# Fitting a helical minibinder to an ANTAR domain

How does a binder grip a surface that is both greasy and charged? The target is an ANTAR domain-containing protein from Streptomyces, and the site sets small and nonpolar residues beside polar ones. A binder must cover the former without stranding the latter away from water.

Target sequence: MPTDGGSERILQMQEEIQQLKEAVVSHAVVDQAIGMVVALGRISPDQGWAVLKQVSQHTNTKLRNVAETILVWGRTGLMPEEIRVALEDALDRAGPVQLPGTPPER

Starting binder, 71 residues: SSRKTRREVVFEVVQERGPELTELMSKFRKVMAEDEDDDDDEDEELKKKVSEELEEFFRDFLEEIEERLAS

The binder meets the site with two helices. On the target, glycine G35 and alanine A39 lie near the nonpolar M36 and V38, flanked by D31, Q32 and R42. Every structure and binding effect described here is computed rather than measured. Each trial mutates the best design so far, called the parent sequence.

## Trial 1: R29T

Binder R29, in the first helix, packs against target H27 and forms a salt bridge with D31. Is the R29T variant a stronger binder than the parent sequence, or a weaker one?

Prediction: A weaker one. T29 makes no lasting contact with the target, probably because threonine has neither the reach nor the charge to engage D31.

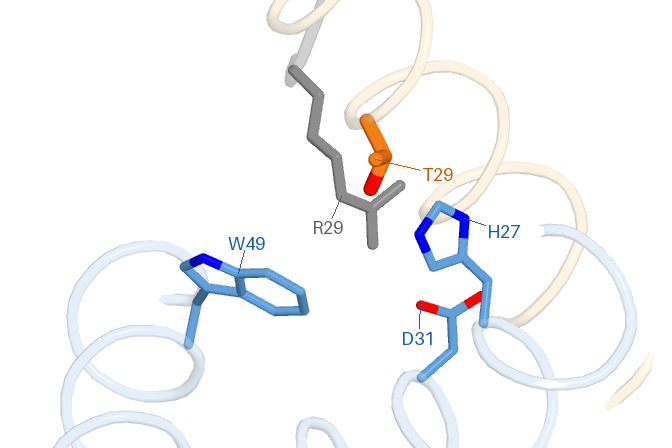
R29T with target H27, D31 and W49; the old side chain is gray, the new one orange and target residues blue. The close-ups each come from a single predicted structure, whose polar contacts are dashed; the text counts only contacts that most of the models share.

## Trial 2: L21D

Binder L21, in the first helix, only grazes target D31, Q32 and G35. Does L21D weaken or strengthen the grip?

Prediction: It weakens it greatly. D21 finds no stable partner, and binder F28 now meets target W49, suggesting a shifted pose. A carboxylate is likely costly to bury beside the acidic D31.

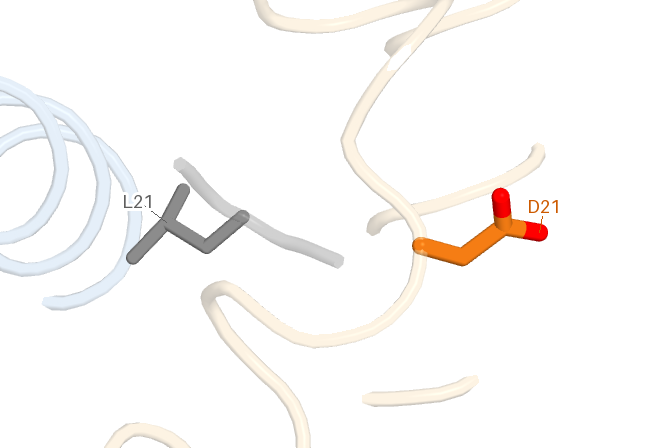
L21D, with the old binder laid onto the new pose and no target residue close enough to draw.

## Trial 3: G18S

Binder G18, in the first helix, just brushes target Q32. With G18S, is binding increased, decreased or unchanged?

Prediction: Increased. S18 packs against Q32 and hydrogen-bonds to it. The small hydroxyl side chain seems to fill a gap while satisfying the amide. G18S joins the parent sequence.

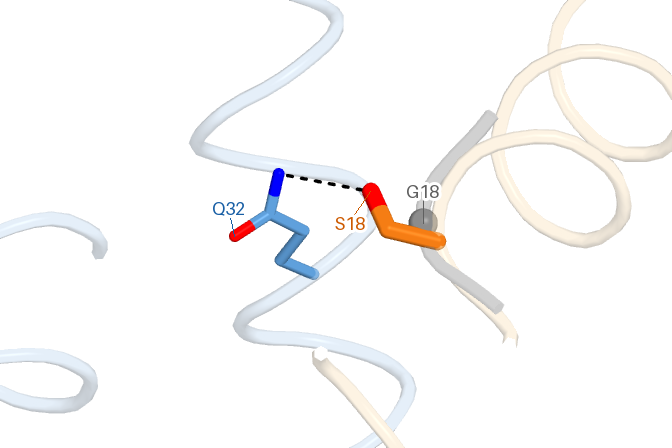
G18S with target Q32.

## Trial 4: L62Q

Binder L62, in the second helix, rests on target A39. What does L62Q do to affinity?

Prediction: Nothing meaningful. Q62 hydrogen-bonds to the backbone of A39, and binder R6 picks up target L40. These gains may simply offset the lost nonpolar packing. The parent sequence keeps leucine.

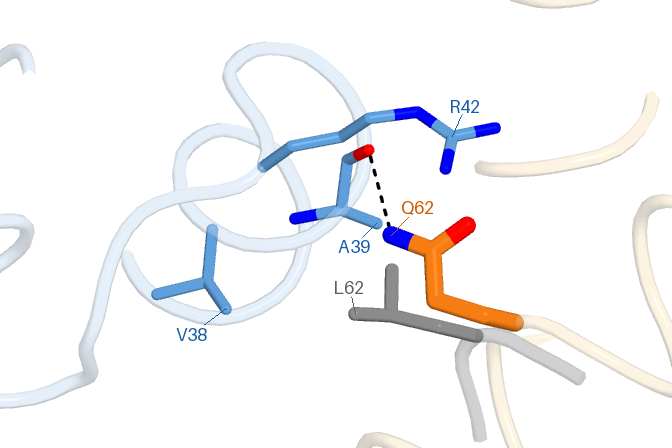
L62Q with target V38, A39 and R42.

## Trial 5: V14I

Binder V14, in the first helix, sits against target Q32, G35 and M36. Does V14I make a stronger binder or a weaker one?

Prediction: A weaker one. I14 keeps Q32 and G35 but loses M36, while binder R6 gains target L40. The space may be too tight for an extra carbon.

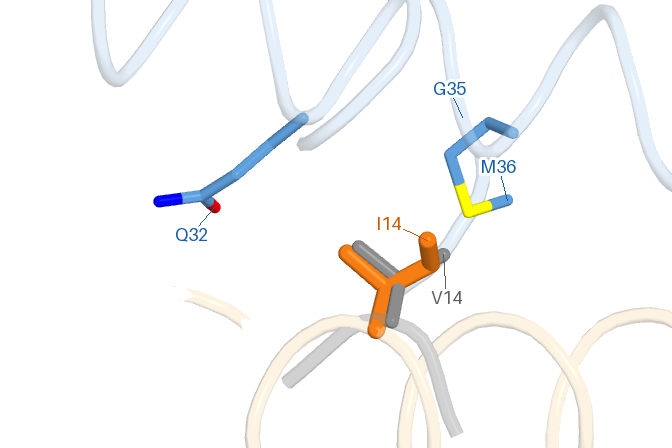
V14I with target Q32, G35 and M36.

## Trial 6: L54F

Binder L54, in the second helix, leans on target P45. Would L54F loosen the grip or tighten it?

Prediction: Loosen it. F54 still packs against P45. Aromatic rings often pair well with proline, and the contacts do not explain the loss here.

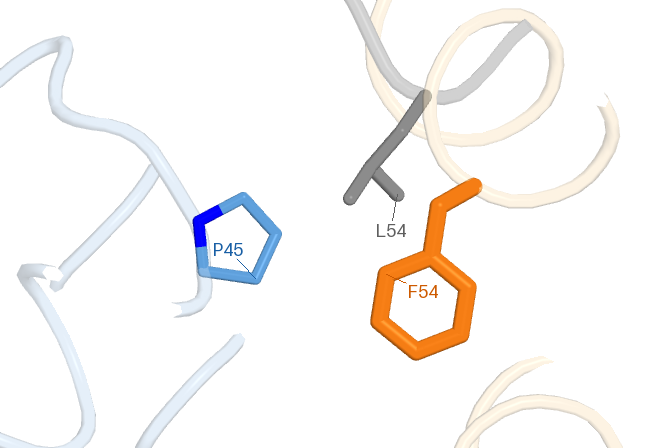
L54F with target P45.

## Trial 7: Q15M

Binder Q15, in the first helix, hydrogen-bonds to target Q32. Should we class binding after Q15M as increased, decreased or unchanged?

Prediction: Essentially unchanged. M15 packs against Q32 and L71, while binder M25 loses target I34. The new packing appears roughly to repay what is given up. Glutamine stays.

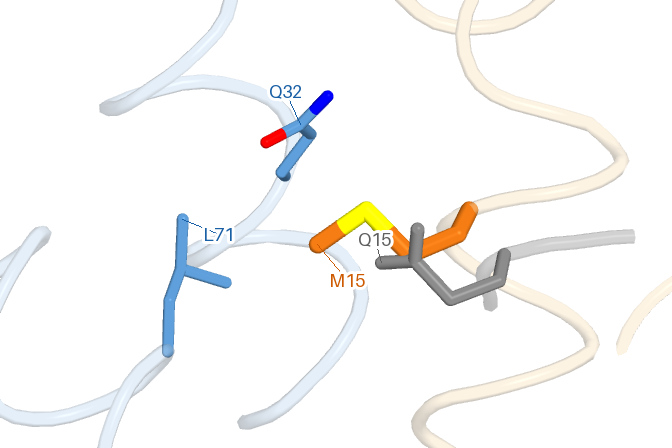
Q15M with target Q32 and L71.

## Trial 8: L21M

In the current parent sequence, binder L21 packs against target D31. How does L21M affect affinity?

Prediction: It raises it. M21 lies on G35, which binder F58 no longer touches, and binder L62 gains target V38. Glycine leaves the helix backbone exposed, and a flexible, uncharged methionine plausibly covers it better than branched leucine or charged aspartate. L21M joins G18S in the parent sequence.

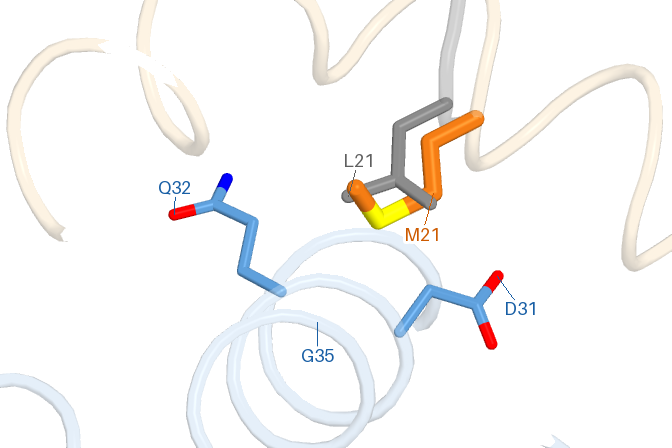
L21M with target D31, Q32 and G35.

## Trial 9: F11M

Binder F11, in the first helix, packs against target M36, G74 and R75. Which better describes the F11M variant, stronger or weaker?

Prediction: Weaker. M11 keeps those partners and adds L71, but binder Q15 loses its hydrogen bond to target Q32. A flexible chain may fill this spot less well than a flat ring, despite reaching farther.

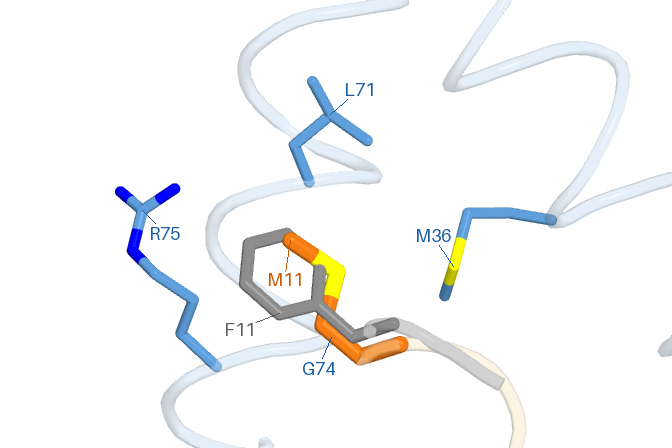
F11M with target M36, L71, G74 and R75.

## Trial 10: L54F

Binder L54 still rests on target P45, but the parent sequence now carries M21. In this setting, does L54F weaken or strengthen the grip?

Prediction: It weakens it. F54 again touches only P45. The contacts offer no explanation, though the repeated result suggests that leucine's size or shape fits better.

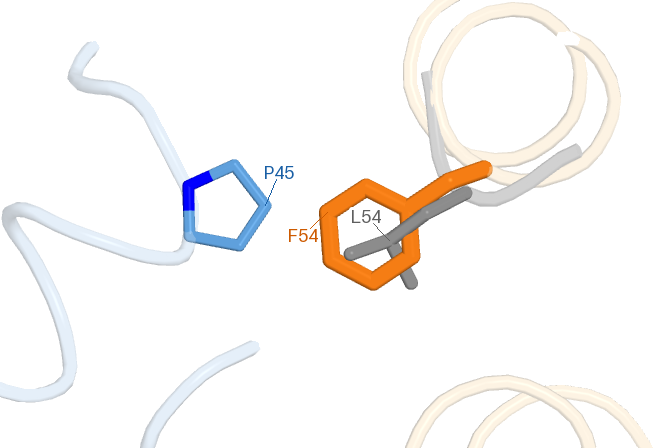
L54F with target P45.

## Trial 11: V14I

With M21 present, binder V14 still contacts target Q32, G35 and M36. Does V14I now leave binding increased, decreased or unchanged?

Prediction: Greatly decreased. I14 keeps valine's partners, but binder M21 moves from target G35 to Q32, binder F61 loses G35, and binder L62 loses V38. Crowding would fit both isoleucine trials: a little extra bulk may lift neighboring side chains off the target.

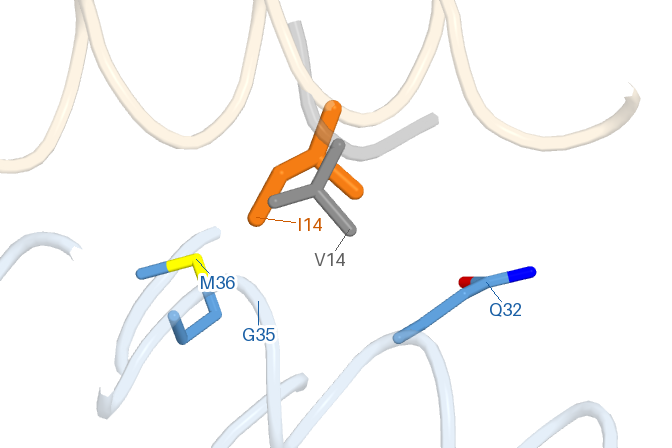
V14I with target Q32, G35 and M36.

## Trial 12: M32N

Binder M32, in the first helix, has no persistent contact with the target. What does M32N do to affinity?

Prediction: Affinity holds steady. N32 also stays clear of the target, which probably explains the tolerance, although binder L62 loses target V38. The mutation is not carried forward.

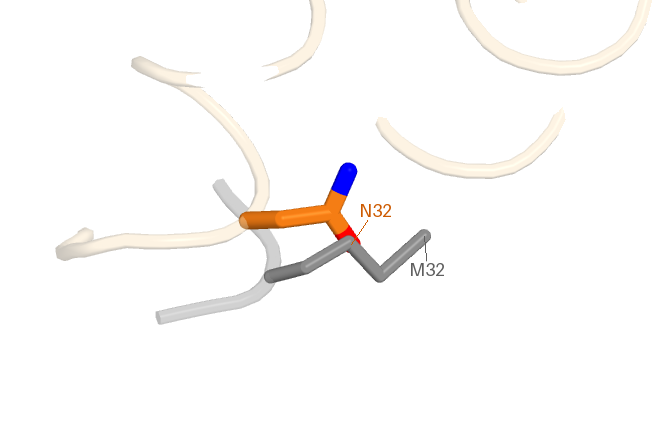
M32N, with no target residue close enough to draw.

## Trial 13: F11T

We return to binder F11 and its packing against target M36, G74 and R75. Is the F11T variant stronger than the parent sequence, or weaker?

Prediction: Weaker. T11 touches G74 and hydrogen-bonds to its backbone, but gives up M36 and R75. Binder Q15 also loses its bond to target Q32. The new polar contact apparently cannot replace the ring's broad surface.

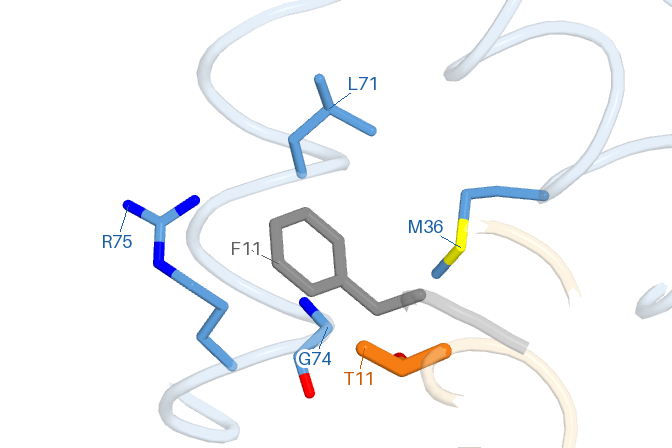
F11T with target M36, L71, G74 and R75.

## Trial 14: F11L

F11L puts a branched hydrocarbon where the binder's ring meets target M36, G74 and R75. Does that strengthen or weaken the grip?

Prediction: It weakens it. L11 keeps the same partners, yet the bond from binder Q15 to target Q32 disappears, as with methionine and threonine. Since Q15M is tolerated, that bond may not be the whole story. The ring's shape likely matters in itself.

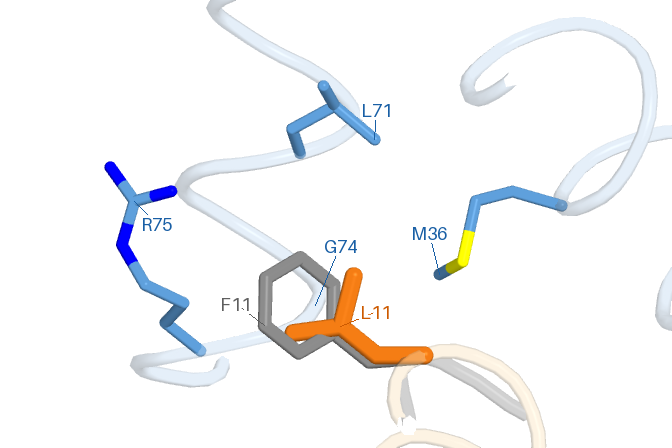
F11L with target M36, L71, G74 and R75.

## Trial 15: M25I

Binder M25, in the first helix, spans target D31 and I34. Is binding increased, decreased or unchanged by M25I?

Prediction: Decreased. I25 touches the same residues, so the contacts alone give no reason. Perhaps a shorter, branched side chain fits less closely.

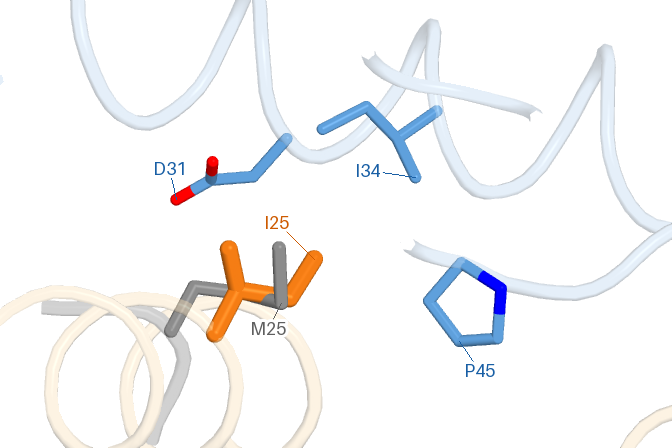
M25I with target D31, I34 and P45.

## Trial 16: M25K

M25K places a positive charge where binder M25 packs against target D31 and I34. What happens to affinity?

Prediction: It falls sharply. K25 packs against D31 and forms a salt bridge with it, but loses I34. Binder R29 loses its own bridge to D31, and binder L62 loses target V38. Lysine seems merely to take over an existing charge pair while sacrificing nonpolar packing.

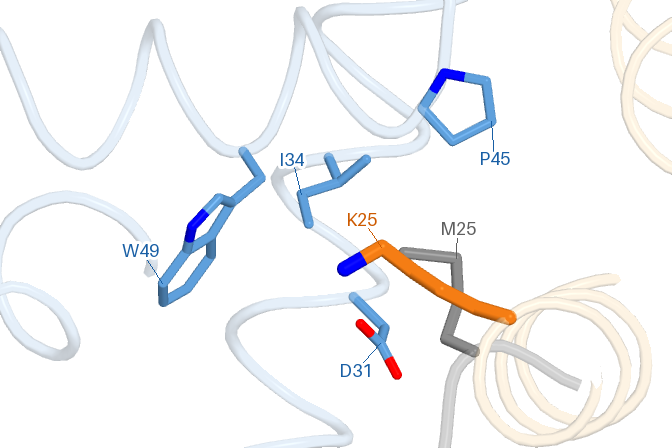
M25K with target D31, I34, P45 and W49.

## What does this target want?

The best design carries G18S and L21M. It is predicted to bind better than the starting design, with a confidently modelled interface.

Final binder: SSRKTRREVVFEVVQERSPEMTELMSKFRKVMAEDEDDDDDEDEELKKKVSEELEEFFRDFLEEIEERLAS

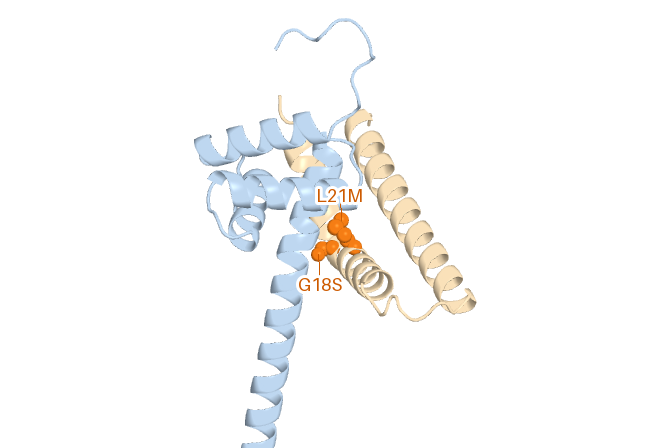
The whole final complex, with the target pale blue, the binder pale orange and side chains that differ from the start as orange spheres.

The predictions favor closely fitted nonpolar side chains along the binder's first helix: phenylalanine at 11 against target M36, G74 and R75, a compact valine at 14, methionine at 21 over target G35, and methionine at 25 beside target I34. On the second helix, they prefer leucine to phenylalanine at 54, against target P45.

Among polar contacts, they favor serine at binder position 18 for target Q32 and arginine at 29 for target D31. Binder positions 15, 32 and 62 tolerate the one substitution tried at each. Binder R7, V10, T22, F58 and F61 also contact the target in the model, and E66 pairs with target R42, but these positions remain untested.

The predictions argue against added bulk at 14 or 54, losing the ring at 11, aspartate at 21, isoleucine or lysine at 25, and threonine at 29. A new hydrogen bond or salt bridge appears most useful when it leaves the surrounding packing intact.